# Fitting a minibinder to adenylosuccinate synthetase

How does a small protein grip a surface that is both greasy and polar? This site offers a beta strand whose backbone needs hydrogen-bond partners, hydrophobic side chains to cover, and charges that are costly to strip of water. It belongs to adenylosuccinate synthetase from Planctomycetota, possibly just one domain of the enzyme.

Target sequence: MGQYIRDKGNEYGTTTGRPRRCGWFDAVVVSYAVKIGSIDEIVLLHLDTMSGLKEIQVCNAYEIDGKETTFFPSNIIRLAKARCVYETVPGWDEDITEAKNFDELPVNAKNYVKLIEKLIGRPIRMVGVGPKRTQTIYR

Starting 77-residue binder: QRRFLFIMQWLNDDDEDDDDDDDDGPPKTFTPAFVVVEPGDVDDEEAARELHARLRAAGFSEEQIEEIIEIVRERLQ

Backbone model:
Amino acid sequence: MGQYIRDKGNEYGTTTGRPRRCGWFDAVVVSYAVKIGSIDEIVLLHLDTMSGLKEIQVCNAYEIDGKETTFFPSNIIRLAKARCVYETVPGWDEDITEAKNFDELPVNAKNYVKLIEKLIGRPIRMVGVGPKRTQTIYR
Amino acid sequence: QRRFLFIMQWLNDDDEDDDDDDDDGPPKTFTPAFVVVEPGDVDDEEAARELHARLRAAGFSEEQIEEIIEIVRERLQ
């Protein structure tokens, strides 16, 4: 769905070999996917890649034709016009790859995960904190 | 049967007009790689191949795909 559209855009961007591509979490499309997919559990991987950021943004709405909406657009024309509306939260500097449980995460990392849960309406039961399979926190 | 949504949180360089390669500043666009997975997606070789293909299409690397498949197996086992 939204991933497919963004993947096409990313394909063109990654072939240049120079720019780095970074993305903030889009709660509008994920909330939609959760609803239409009847999702029971969320697994959020690679939280460790965010260590060192001063601020983290989360897209909590789209602006289309001057109006905000928390609902994913019904057609591709409206989606193409959508701009993310961001909510900013503080980041963390700590290396989290050795965290064994949720309480060991920096408070700002915990709050980021909780914000995502709030926005998408489903609990995040597993949090990946590193590239290895064993670097997964269960909640 | 339980349905999982795997969401990749990562940072990629933006193809933007920023000329500072050392600046790991926050991206302006987000492309979440997410895929819906069911326990039955690892029940046999054919199901696992189809899951692998879906994960590849969503942009997951081979290492990430192996990670997801093992997580699904562990929660089912």

Every structure here is modelled, and every effect on binding is a computational judgement rather than a measurement. Each round edits the incumbent, the best design so far, and is compared with it.

## Round 1: F34L

Is predicted binding lower or higher after F34L?

Result: Neither; it is essentially the same.

In the binder's second strand, Phe34 covers the target's helical residues Val29, Val30 and Ala33. The smaller leucine reaches only Val30 as the pose shifts, so full coverage of this hydrophobic patch appears dispensable. Phe34 stays.

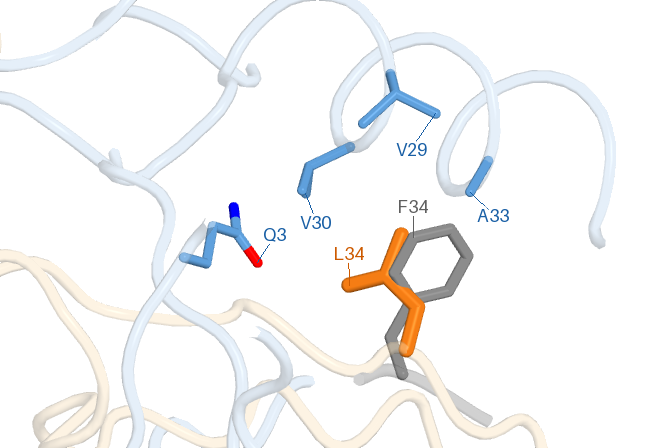
F34L beside target Val29, Val30 and Ala33, with the old side chain gray, the new one orange and target residues blue. The close-ups each come from a single predicted structure, whose polar contacts are dashed; the text counts only contacts that most of the models share.

## Round 2: N12W

How does predicted binding shift, if at all, with N12W?

Result: It doesn't appreciably shift.

Asn12, in the binder's first strand, has no steady partner on the target. In an altered pose, tryptophan lies against target Arg20, Arg21 and Cys22, and binder Glu67 meets target Arg133. Added contact need not bring a net gain, and the incumbent stands.

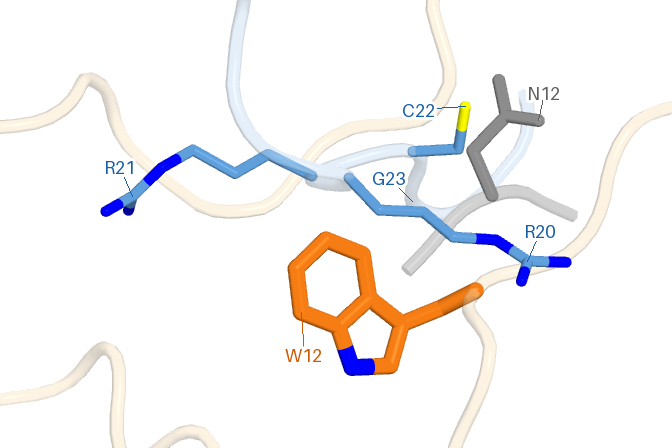
N12W near target Arg20, Arg21 and Cys22, with the old binder laid onto the new pose.

## Round 3: F4H

Is modelled binding enhanced by F4H?

Result: No, it is essentially unaltered.

Phe4, in the first strand, rests against target Glu41. Histidine keeps that contact, adds a hydrogen bond to it and reaches target Val43 as the binder moves. The new bond may merely repay the cost of taking polar groups out of water. Phe4 remains.

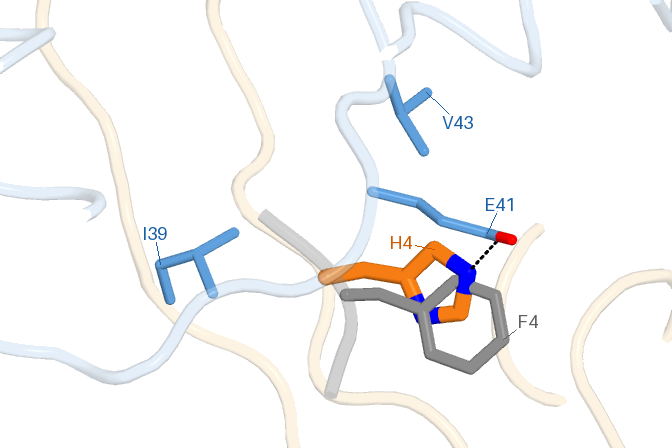
F4H with target Ile39, Glu41 and Val43.

## Round 4: F30P

Can F30P be regarded as beneficial for engaging the target?

Result: Yes, it is predicted to be beneficial.

Phe30, in the second strand, lies against target Gly23, Trp24 and Phe25, whereas proline only grazes the first two. The pose changes, and binder Ile7 and Glu70 lose touch with target Ile42 and Arg133, respectively. These losses do not explain the gain, though proline's ring may usefully restrain the backbone. F30P joins the incumbent.

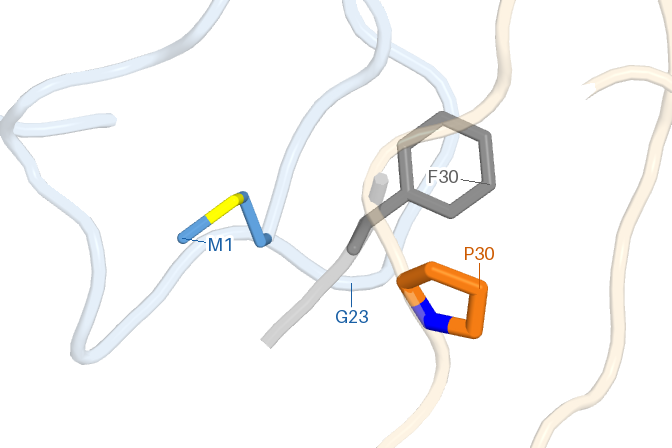
F30P near target Met1 and Gly23, with the old binder superimposed on the new pose.

## Round 5: Q1E

What would you expect Q1E to do to binding strength?

Result: Probably nothing.

Gln1, at the binder's tip, only brushes target Asp40, and glutamate does likewise. The pose shifts, and binder Glu70 regains target Arg133. Like charges repel, but these are probably too loosely associated to matter. The edit is dropped.

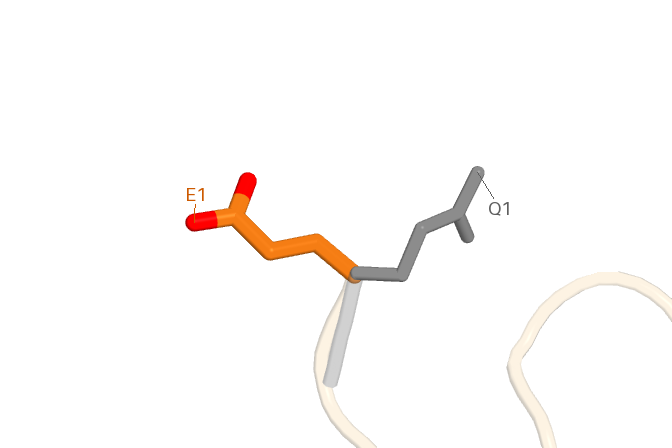
Q1E, with no target residue close enough to be drawn.

## Round 6: P32M

Does P32M improve or worsen predicted binding?

Result: It improves it.

Pro32, in the second strand, touches target Trp24 and Phe25. Methionine contacts Phe25 and Val30 instead. Its flexible, nonpolar chain plausibly suits that patch, and it supplies a backbone NH that proline lacks.

The shifted pose also brings binder Ile7, Glu67 and Leu76 against target Ile42, His46 and Met126, respectively, while binder Leu5 leaves target Ala33 and Ile42, and Glu67 leaves target Leu45. P32M is carried forward.

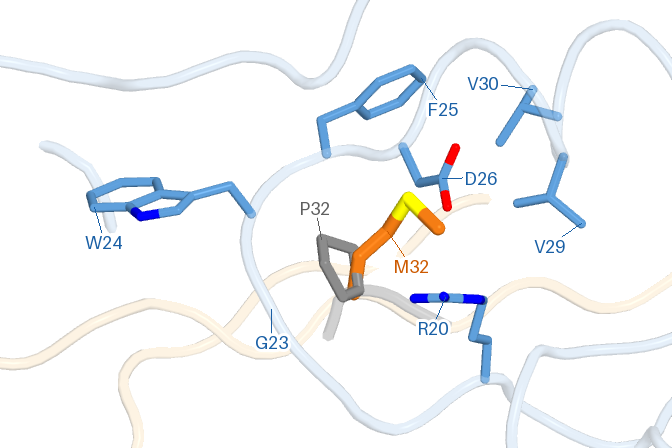
P32M among target Trp24, Phe25 and Val30.

## Round 7: A58V

Is predicted binding lower or higher after A58V?

Result: Lower.

Ala58, in the binder's second helix, sits against target Arg18. The branched valine loses that contact and merely skims target Asn10 and Gly13. The binder repositions, gaining a salt bridge from its Arg75 to target Glu41 but losing packing on target Ile42, His46 and Tyr138. Extra bulk may fit poorly here, and Ala58 stays.

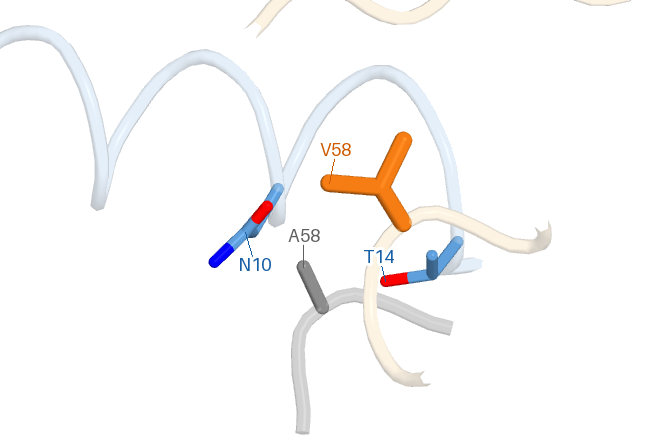
A58V near target Asn10 and Thr14, with the old binder overlaid on the new pose.

## Round 8: A58D

Which way does modelled binding move, if at all, with A58D?

Result: It shifts downward.

Aspartate trades alanine's contact with target Arg18 for a hydrogen bond to target Asn10. The pose moves, and the same packing on target Ile42, His46 and Tyr138 disappears. Since both a greasy and a charged replacement fall short, alanine's small size is the likelier virtue. The incumbent holds.

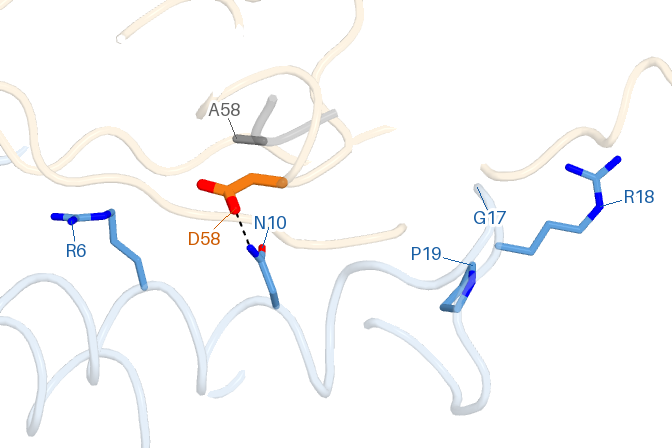
A58D with target Asn10, Arg18 and Pro19.

## Round 9: E67A

Is predicted binding enhanced by E67A?

Result: No, it is diminished.

Glu67, in the binder's third helix, lies against target His46 and hydrogen-bonds to it. Alanine has no polar side chain and touches target Arg133 instead. In the new pose binder Gln64 meets His46, but binder Ile71 leaves target Leu45. Removing the carboxylate plausibly costs a useful polar anchor, and Glu67 is retained.

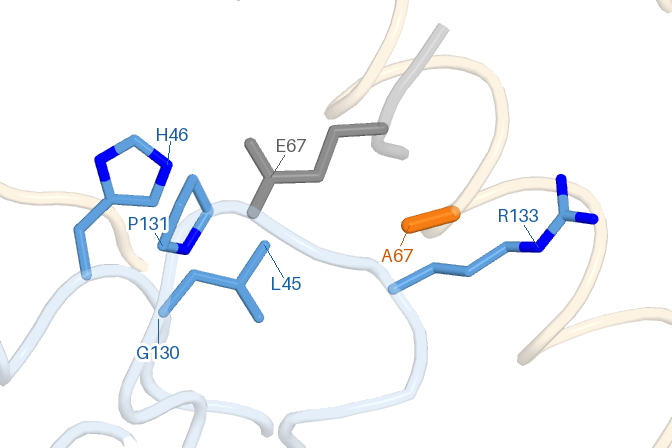
E67A beside target His46, Pro131 and Arg133.

## Round 10: M32D

Can M32D be considered beneficial for engaging the target?

Result: No, it is predicted to be strongly detrimental.

Where Met32 nestles against target Phe25 and Val30, aspartate scarcely reaches Phe25. The pose shifts, and packing on target His46 and Tyr138 is lost. A short, charged side chain is probably a poor match for this greasy surface. Aspartate also has a backbone NH, so that alone cannot account for methionine's advantage. Met32 stays.

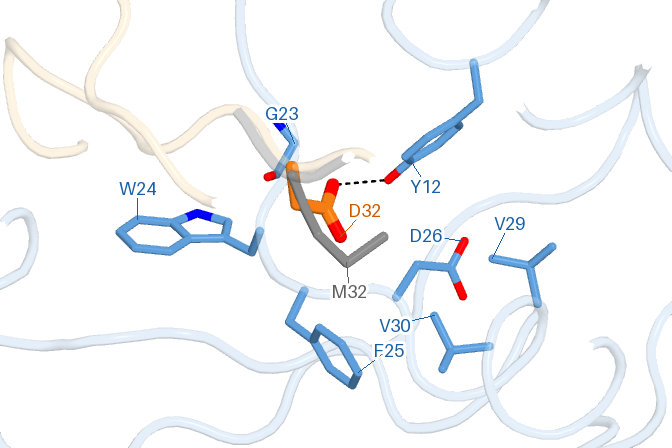
M32D with target Phe25, Asp26 and Val30.

## Round 11: R3L

What is R3L expected to do to the strength of binding?

Result: Probably weaken it.

Arg3, in the first strand, hydrogen-bonds to the backbone of target Gly37 and lies along target Ser38 and Ile39. Leucine preserves the Ile39 contact and the backbone pairing with target Asp40 and Glu41, but loses Gly37 and Ser38 as the pose changes. Arginine's reach and hydrogen-bonding tip seem to matter, and it is kept.

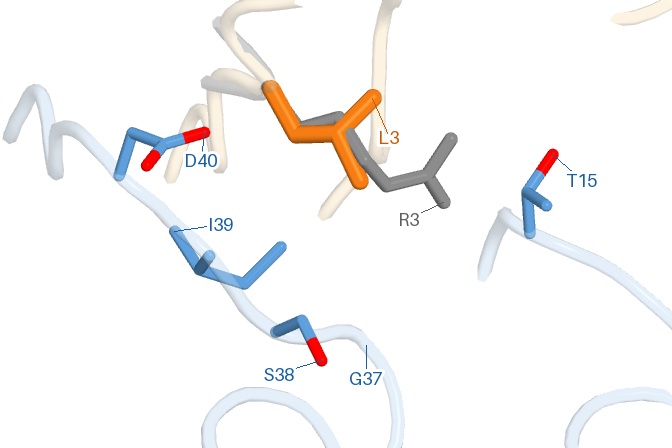
R3L along target Gly37, Ser38, Ile39 and Asp40.

## Round 12: I68N

Does I68N improve or worsen modelled binding?

Result: It worsens it.

Ile68, in the third helix, makes only glancing contact with target Leu45. Asparagine touches and hydrogen-bonds to target His46, but in the shifted pose binder Glu67 loses its own hold on that histidine, and binder Leu76 leaves target Met126. The new bond may simply displace a better one. Ile68 remains.

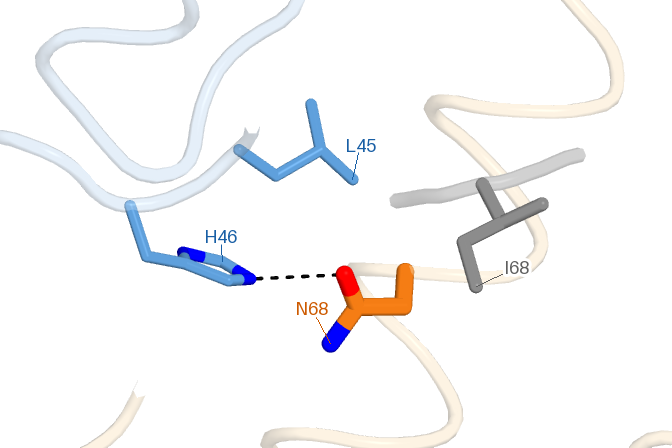
I68N next to target Leu45 and His46.

## Round 13: Q9E

Is predicted binding lower or higher after Q9E?

Result: Neither; it is about the same.

Gln9, in the first strand, hydrogen-bonds to target Tyr112, and glutamate does too. Both can accept a bond from a tyrosine hydroxyl, which may be why the added charge makes little difference. The incumbent is unchanged.

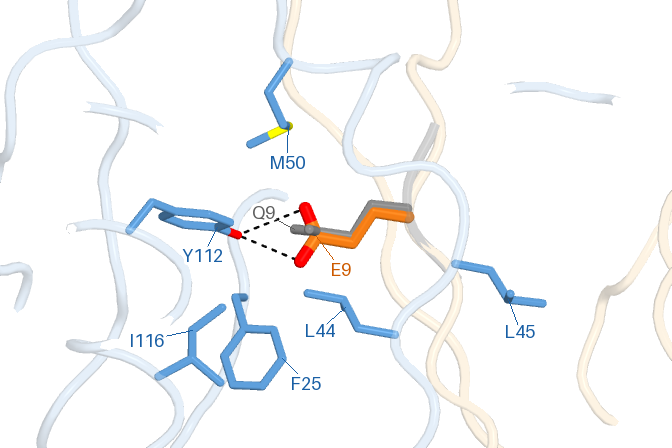
Q9E with target Phe25, Leu44 and Tyr112.

## Round 14: T31V

How does predicted binding respond to T31V?

Result: It shifts upward.

Thr31, in the second strand, contacts target Arg21. Valine, similar in shape but with a methyl replacing the hydroxyl, only grazes target Gly23. As the pose adjusts, binder Arg2 settles against target Glu41 and binder Gln9 against target Phe25. Valine's own contact explains little, so the benefit may come from how the strands are seated. T31V enters the incumbent.

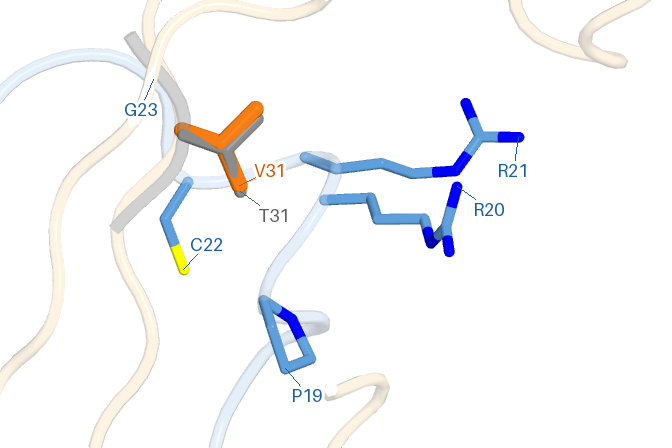
T31V near target Arg21, Cys22 and Gly23.

## Round 15: E67Q

Is modelled binding enhanced by E67Q?

Result: No, it is diminished.

Glu67 now hydrogen-bonds to target His46 and touches target Pro131. Glutamine keeps both, adding contact with target Leu45 and a hydrogen bond to the backbone of target Gly130. The pose moves, and binder Ile7 leaves target Ile42.

A bond to His46 is apparently not enough. Alanine and glutamine both remove the negative charge, which may be valuable near His46 and the target's positive Arg133. Glu67 stays.

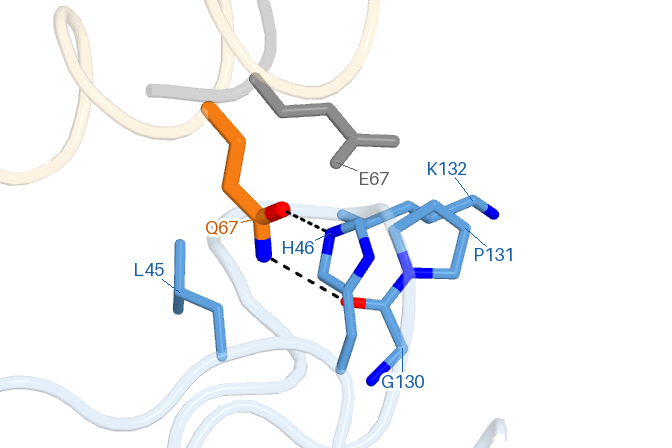
E67Q among target Leu45, His46, Gly130 and Pro131.

## Round 16: V36T

Can V36T be regarded as beneficial for engaging the target?

Result: No, it is predicted to be inconsequential.

Val36, in the second strand, rests on target Ile39. Threonine has the same branched shape and keeps that contact, although binder Glu70 loses target Arg133. A hydroxyl seems tolerable here, but the edit is not adopted.

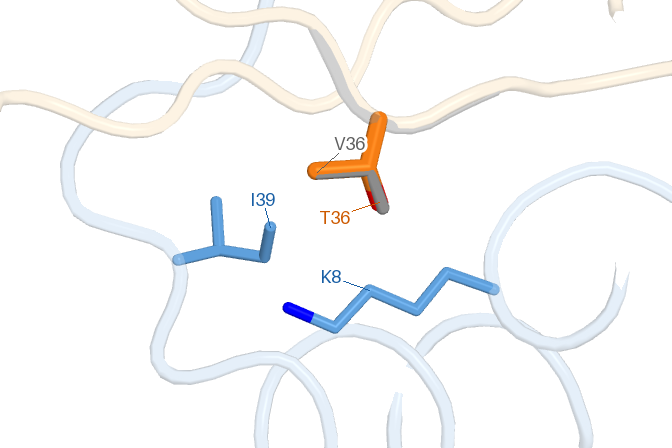
V36T with target Lys8 and Ile39.

## What this target wants from a binder

The best design carries F30P, T31V and P32M. Its predicted binding is far better than the starting design's, and its interface is modelled with confidence.

Final sequence: QRRFLFIMQWLNDDDEDDDDDDDDGPPKTPVMAFVVVEPGDVDDEEAARELHARLRAAGFSEEQIEEIIEIVRERLQ

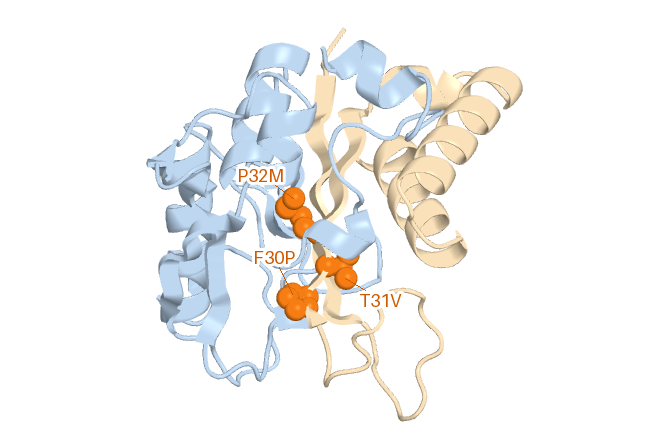
The whole final complex, with the target pale blue, the binder pale orange and side chains that differ from the start as orange spheres.

The predictions favor a binder whose first strand pairs with the target backbone from Asp40 to Leu45. Hydrophobic binder residues Leu5 to Met8 cover target Phe25, Ile39 and Ile42 to Leu45, though they were never varied. Binder position 3 prefers arginine, reaching target Gly37, over leucine, while position 9 can offer glutamine or glutamate to target Tyr112.

In the second strand, the predictions favor proline at 30, valine at 31 and a flexible, nonpolar methionine at 32. In the final model, that methionine covers target Phe25 and Val30 and forms a backbone hydrogen bond with target Gly23. The binder's third helix adds Glu67, best left acidic beside target His46, and an untested salt bridge from Glu74 to target Arg133.

Binder positions 1, 4, 12, 34 and 36 tolerate the edits tried. The predictions argue against aspartate at 32 above all, and also against enlarging Ala58, neutralizing Glu67 or placing a rival partner for target His46 at 68.